Fitting a nanobody to the helical face of uS15

An exposed valine, set among leucines and arginines on a helix, marks this site on small ribosomal subunit protein uS15. The binder is a nanobody. None of its versions has been made or tested, so all structures and binding effects here are predictions.

Target sequence: MSITAERKTELIQEYATKPNDTGSPEVQVAILSERIANLTEHFKDHGKDNHSRRGLLKLVSTRRRLLDYVKTVDDARYKALIEKLGLRR

Starting nanobody: EVQLQASGGGLVQAGGSLRLSCAASRSISSMNAVGWYRQAPGKQRELVASIFRDGGTSYPDSVKGRFAISRDNAENTVYLQMNSLKPEDTAVYYCNTIDENFEDFWGQGTQVTVSS

A model of the two together, with the target as the first chain:
């Protein structure tokens, strides 16, 4: 499922690592996490949508790849990010 | 938190079969998805198979018709049956869950090597 422009702007503002940050791993992971939650909610109402199933798996895989990248380059950034998102690993 | 233990990898000749198992530390029946990914050296991790809470499955074209995912909710175990194996299936295979709160958990991998 898509994310509203207003919600995307809120996430960018909350997770930006510097002014005008629209593309850092932190921002990207936050946007992905919102999309995952929206797709999971969609499944509760439309459980046989194979397109949305494949989309969910792709979003989760992409988020994991970005998180792994952040962990590799800066463990402190990684720990701060997973704490802010409420994730464990 | 979910702990996952993958097993069943090994060396097999092209055209052969293997069955991978993934034991979970808690119930998998309530999870949004359970599945398998693989990563070959120098390549990105890619989806191999997933089974969703309602029993629906998803496979990429590269394995469709050759691989089958199944689960045993009573044993908290997910299986991947791999048939007609090809050398390009050589990779480390990882099991994964997306739990009821949309968090992802990953197991350690099991090596699958397909000789030509």
């Amino acid at each position: 499922m898509s994310i509203t422009a207003e919600r995307k702007t809120e996430l960018i503002q909350e997770y930006a690592t510097k002014p005008n940050d629209t593309g850092s791993p932190e921002v990207q992971v936050a946007i992905l996490s919102e999309r995952i939650a929206n797709l999971t909610e969609h499944f509760k109402d439309h459980g046989k949508d194979n397109h949305s199933r494949r989309g969910l798996l792709k979003l989760v895989s992409t988020r994991r790849r970005l998180l792994d990248y952040v962990k590799t380059v800066d463990d402190a950034r990684y720990k701060a990010l997973i704490e802010k998102l409420g994730l464990r690993r | 938190e979910v702990q996952l233990q993958a097993s069943g990898g090994g060396l097999v000749q092209a055209g052969g079969s293997l069955r991978l198992s993934c034991a979970a530390s808690r119930s998998i029946s309530s999870m949004n998805a359970v599945g398998w990914y693989r990563q070959a050296p120098g390549k990105q991790r890619e989806l191999v198979a997933s089974i969703f809470r309602d029993g629906g499955t998803s496979y990429p074209d590269s394995v469709k018709g050759r691989f089958a995912i199944s689960r045993d909710n009573a044993e908290n175990t997910v299986y991947l049956q791999m048939n007609s194996l090809k050398p390009e299936d050589t990779a480390v295979y990882y099991c994964n869950t997306i739990d009821e709160n949309f968090e992802d958990f990953w197991g350690q991998g099991t090596q699958v090597t397909v000789s030509s």

Numbering runs sequentially along each chain, not by an antibody scheme. That valine is target Val60, initially covered by Ile98 and Asp104 of the binder's CDR3 loop, while CDR2 lies against target Arg53 and Leu57. Each round makes substitutions in the baseline, meaning the best design so far.

Round 1 is N32L/F102Q. Asn32 in CDR1 grazes target Thr40, and Phe102 in CDR3 rests on target Ile36, Ala37 and Thr40. From what the model says, the pair likely enhances binding greatly, and it becomes the baseline. Leu32 reaches target Leu56, while Gln102 keeps target Ile36, Thr40 and a backbone hydrogen bond to Arg63. Added hydrophobic contact may explain the gain, though either substitution could be responsible.

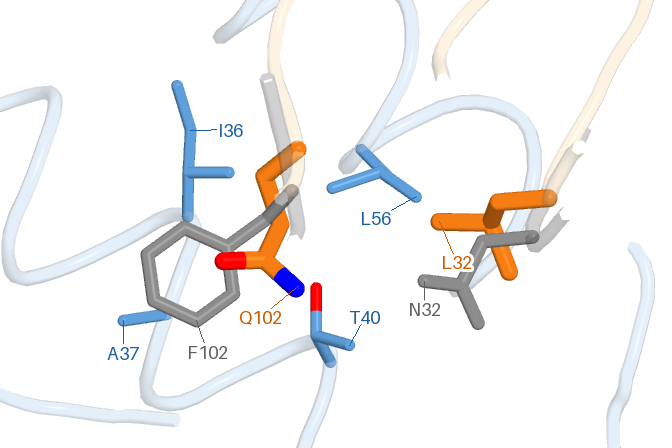
F102Q and N32L beside target Ile36, Ala37, Thr40 and Leu56, with old side chains gray, new ones orange and target residues blue. These views use one predicted model apiece and draw its polar contacts as dashes; only those that persist from model to model count as bonds in the text.

Round 2 is G56A/I98L. Gly56 in CDR2 hardly reaches target Arg53, and Ile98 sits on target Val60. The predicted binding call is a gain, so both carry forward. Ala56 now meets target Arg53, Leu98 spans target Leu56 and Val60, and framework Tyr37 engages target Leu57 and Ser61. The closer fit seems to outweigh binder Leu32 leaving target Leu56 and binder Ser58 losing a hydrogen bond to target Arg54.

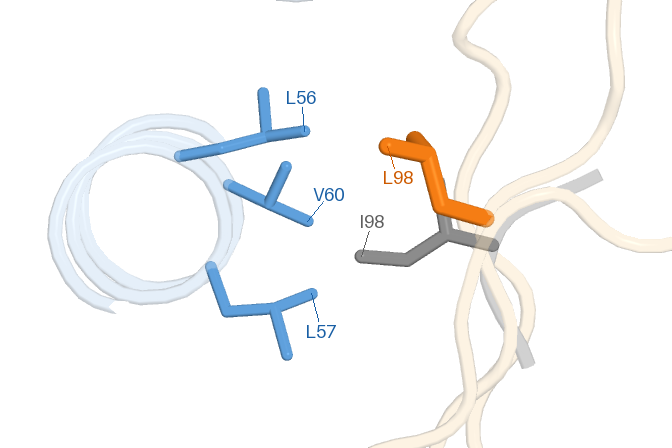
I98L with target Leu56, Leu57 and Val60.

Round 3, L32D/L98T, replaces the leucines lying on target Thr40 and on Leu56 and Val60, respectively. The modelled verdict is strongly unfavorable, and the baseline stays. The variant cannot be placed reliably. A charge and a small polar side chain probably suit this largely nonpolar patch poorly.

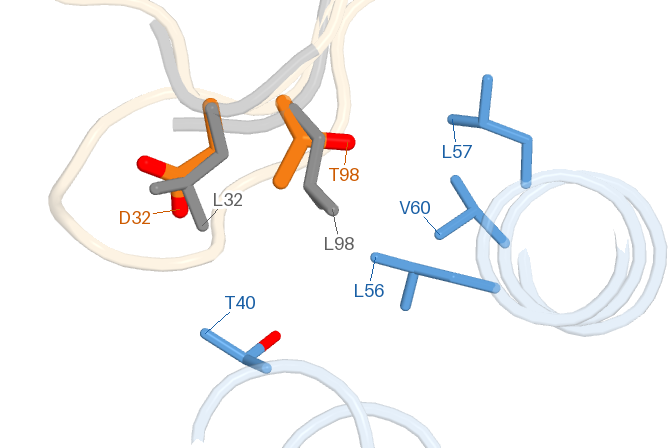
L98T and L32D overlaid on the earlier pose, with target Thr40, Leu56, Leu57 and Val60.

Round 4, A56G/L98E, changes the alanine on target Arg53 and the leucine on target Leu56 and Val60. Here's my read on the prediction: probably a loss in affinity. The binder shifts, Gly56 only skims target Arg53, and Glu98 trades target Leu56 for Leu57 and a salt bridge to Arg64. That bridge apparently cannot repay the disturbed packing.

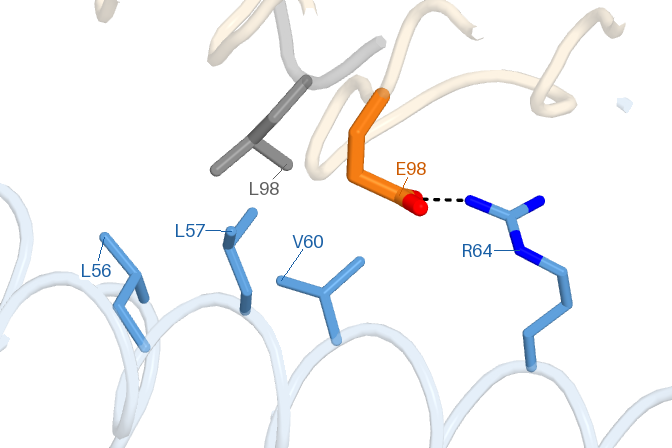
L98E with target Leu56, Leu57, Val60 and Arg64.

Round 5 is F52M/S58T, both in CDR2. Here Phe52 touches target Phe43, Arg53 and Leu56, and Ser58 touches target Arg54. According to the model, this likely diminishes binding. Met52 loses target Leu56, although Thr58 adds target Leu57. A flexible chain may fill the space less well than a flat ring.

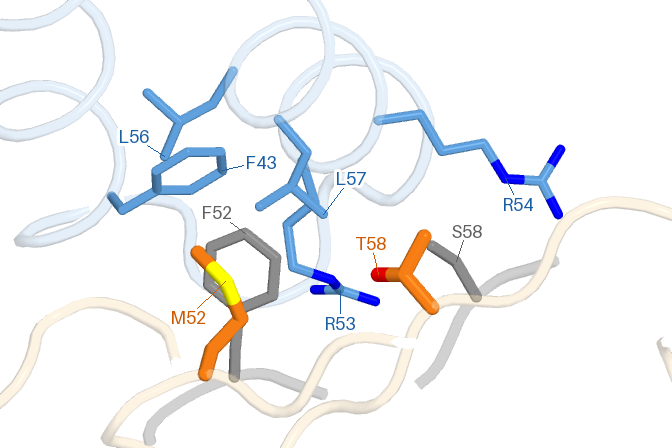
F52M and S58T with target Phe43, Arg53, Arg54, Leu56 and Leu57.

Round 6 is V34L/Q102F. Val34 in CDR1 brushes target Leu57, and Gln102 lies on target Ile36, Ala37 and Thr40. The computed call is a loss. Phe102 makes the same contacts as the glutamine, but Leu34 finds no stable partner, and binder Leu32, Ala33 and Tyr37 lose contacts. Extra bulk at 34 may nudge those neighbors, though its effect is not isolated.

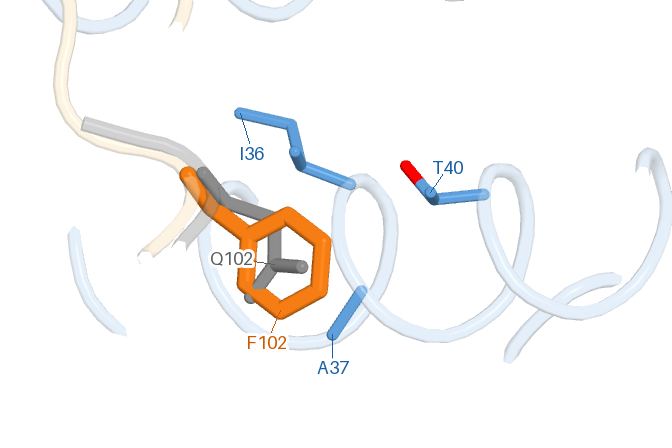
Q102F with target Ile36, Ala37 and Thr40.

Round 7 is S58L/E103K. Ser58 touches target Arg54, while Glu103 in CDR3 holds the target's tail from Leu87 to Arg89, including a salt bridge to Arg88. The predicted verdict is favorable, making this the new baseline. Leu58 spreads across target Asn50, Arg53 and Arg54. Lys103 loses the salt bridge but keeps target Leu87 and a hydrogen bond to the Arg88 backbone. Arginine has a hydrocarbon stem, and leucine packing there plausibly outweighs the lost charge pair.

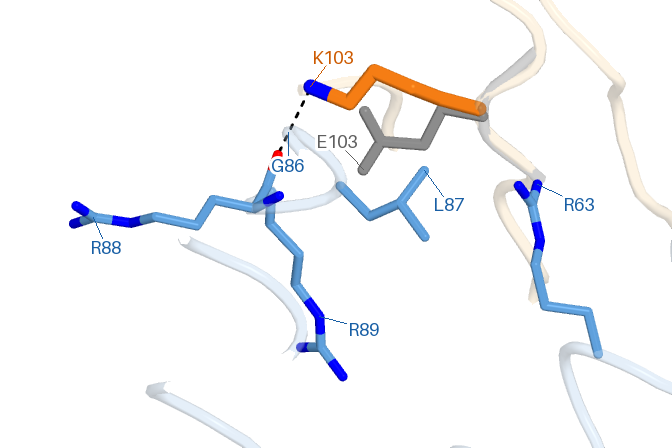
E103K with target Arg63, Gly86, Leu87, Arg88 and Arg89.

Round 8, L98N/K103R, alters the leucine on target Leu56 and Val60 and the lysine on the target's tail. My read of the model is probably a large loss in affinity. The binder moves, Asn98 leaves target Leu56 and hydrogen-bonds to Ser61, and Arg103 abandons the tail for target Arg64. Losing both the hydrophobic anchor and the hold on the tail could explain it.

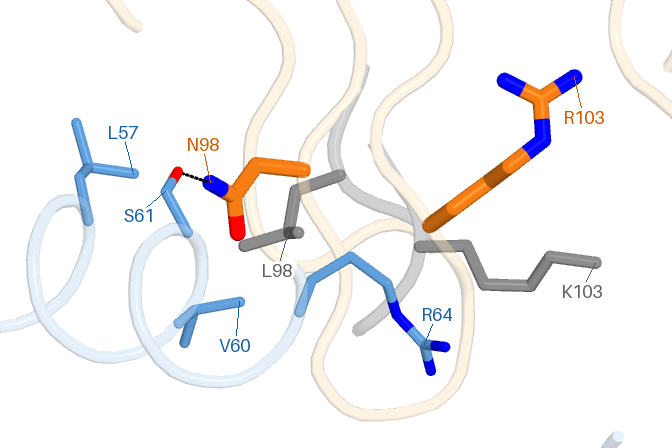
L98N and K103R, with the old binder overlaid on the new pose, beside target Leu57, Val60, Ser61 and Arg64.

Round 9 is F52Y/D104N. Phe52 now rests on target Arg53 and Leu57, while Asp104 touches target Val60 and pairs with Arg63 and Arg64. From what the model says, binding likely diminishes sharply. No dependable bound arrangement emerges. Neutral asparagine cannot form those salt bridges, which is my main suspect, but the tyrosine hydroxyl may also interfere.

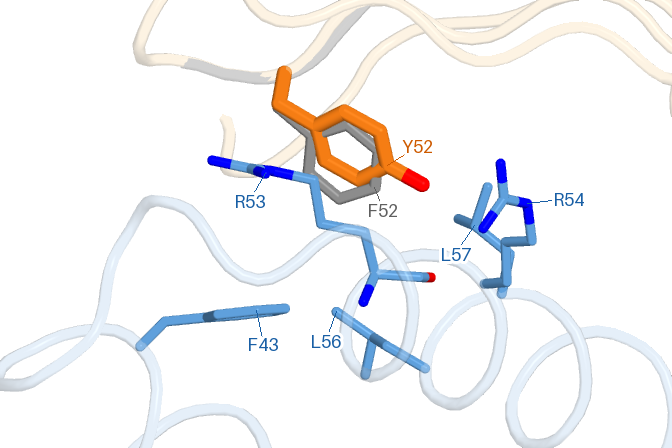
F52Y overlaid on the earlier pose, with target Phe43, Arg53, Arg54, Leu56 and Leu57.

Round 10, F52W/D54N, changes that same phenylalanine and CDR2's Asp54, which forms a salt bridge with target Arg53. The modelled call is a large loss. Trp52 adds target Phe43 and Leu56, yet Asn54 scarcely reaches target Arg53. A broader ring apparently cannot replace the charge pair, and its bulk may carry its own cost.

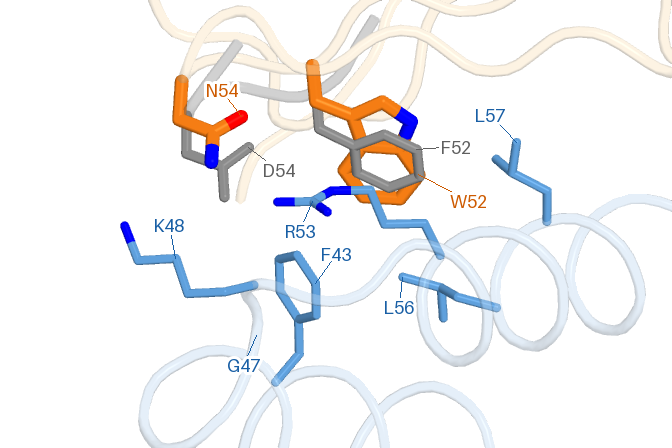
F52W and D54N with target Phe43, Lys48, Arg53, Leu56 and Leu57.

Round 11 is Q102L/D104W. Gln102 covers target Ile36, Ala37 and Thr40, and Asp104 bridges to target Arg63 and Arg64. The computed verdict is strongly unfavorable, with no trustworthy placement. As in round 9, the acid at 104 is gone, which suggests that it matters without proving it.

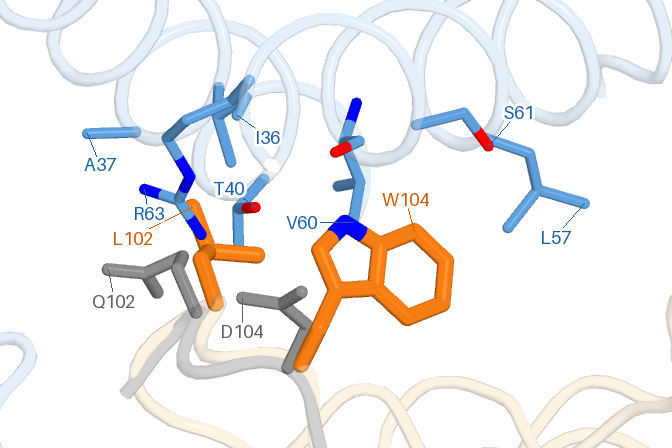
D104W and Q102L overlaid on the earlier pose, with target Ile36, Thr40, Val60 and Arg63.

Round 12 is L58F/L98F. Leu58 lies on target Asn50, Arg53 and Arg54, and Leu98 on target Leu56 and Val60. I read the prediction as a probable loss in affinity. Phe98 adds target Ile36, but Phe58 keeps only target Arg54, and binder Leu32 leaves target Thr40. Shape seems to count as well as hydrophobicity.

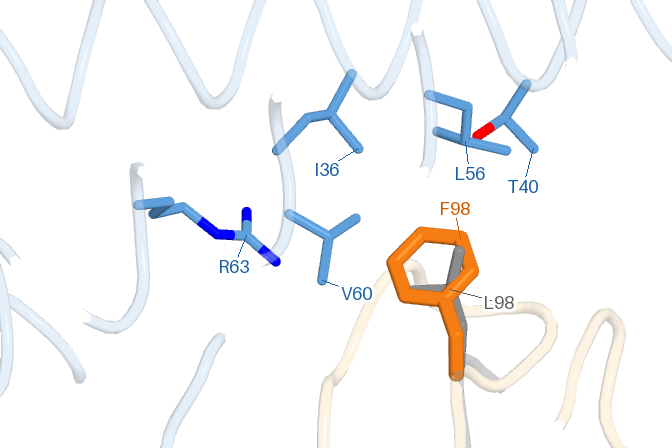
L98F with target Ile36, Thr40, Leu56, Val60 and Arg63.

Round 13 is S50R/L58N. Ser50 in CDR2 just reaches target Leu57, and Leu58 covers target Asn50, Arg53 and Arg54. The model says this likely diminishes binding severely, and it settles on no clear pose. The new arginine may be crowded or repelled by this basic surface, while asparagine offers less nonpolar contact.

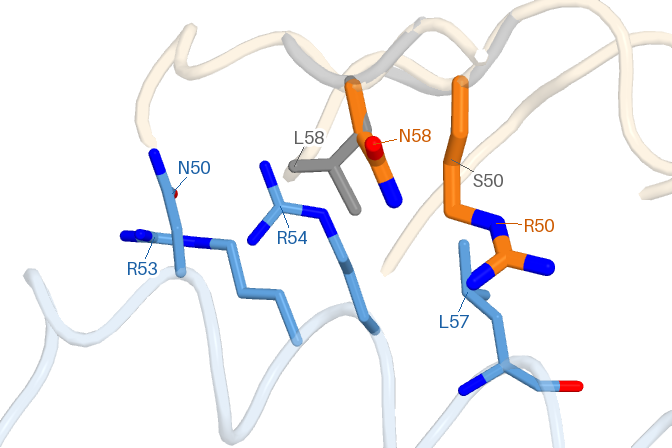
L58N and S50R overlaid on the earlier pose, with target Asn50, Arg53, Arg54 and Leu57.

Round 14, D54E/L58Q, changes the acid paired with target Arg53 and the leucine on target Asn50, Arg53 and Arg54. The predicted call is a loss. Glu54 keeps the salt bridge, whereas Gln58 gives up the leucine's partners for target Leu57. That makes position 58 the likelier cause.

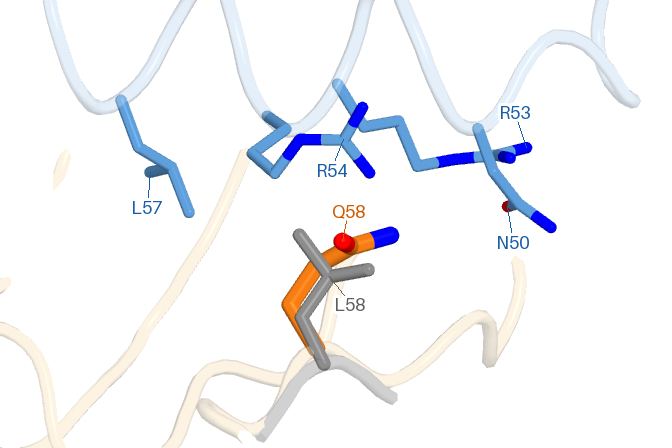
L58Q with target Asn50, Arg53, Arg54 and Leu57.

Round 15, S50F/L98W, replaces the serine near target Leu57 and the leucine on target Leu56 and Val60. The modelled verdict is strongly unfavorable. There is no reliable complex to inspect, but the large rings may overfill the interface.

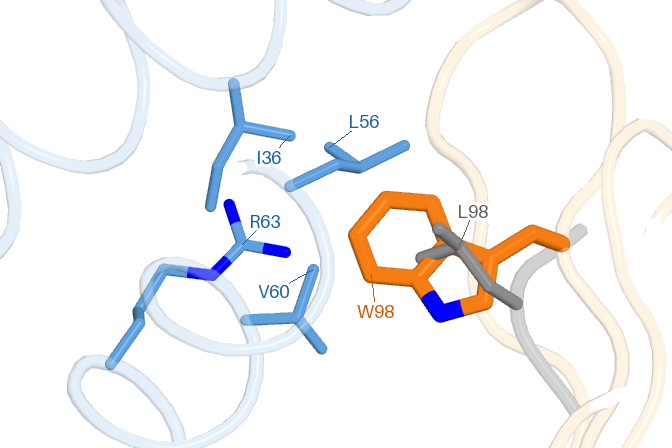
L98W overlaid on the earlier pose, with target Ile36, Leu56, Val60 and Arg63.

Round 16, L58Q/L98P, swaps the leucines facing the target's Arg53 and Val60 patches. Here's my read on the computed result: probably a large loss in affinity. The binder finds no convincing position. Both patches presumably lose packing, and proline may also distort CDR3.

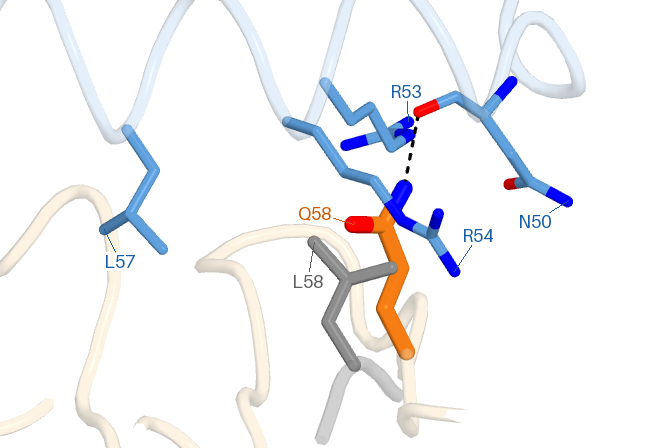
L58Q overlaid on the earlier pose, with target Asn50, Arg53, Arg54 and Leu57.

The best design overall comes from round 7 and carries N32L/G56A/S58L/I98L/F102Q/E103K. It is predicted to bind far better than the start, with moderate confidence in its interface.

Final sequence: EVQLQASGGGLVQAGGSLRLSCAASRSISSMLAVGWYRQAPGKQRELVASIFRDGATLYPDSVKGRFAISRDNAENTVYLQMNSLKPEDTAVYYCNTLDENQKDFWGQGTQVTVSS

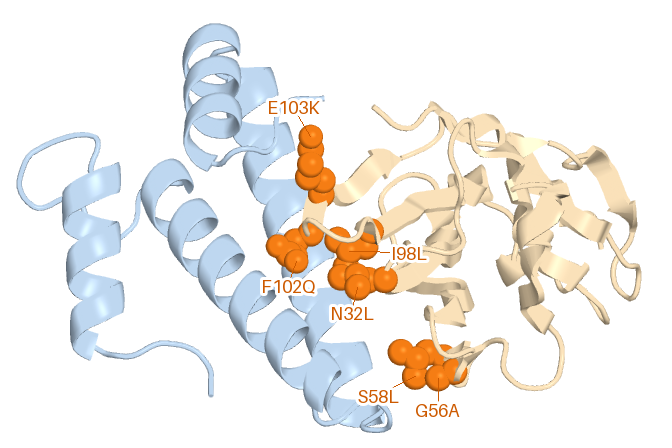
The whole final complex, with the target pale blue, the binder pale orange and side chains that differ from the start as orange spheres.

For this target, the predictions favor medium-sized hydrophobic side chains alongside well-placed acids, though paired substitutions leave each position's share uncertain. Leucine is preferred at binder 98, over target Leu56 and Val60, and at binder 58, along target Asn50, Arg53 and Arg54. Binder Phe52 and Ala56 add packing around target Arg53, while binder Leu32 and Gln102 cover target Thr40. The favored acids are binder Asp54, facing target Arg53, and Asp104, facing target Arg63 and Arg64. Binder 103 can do without one.

The predictions argue against neutralizing 54 or 104, putting polar or aromatic residues at 58 or 98, placing proline at 98, replacing Phe52, or adding bulk at binder 50.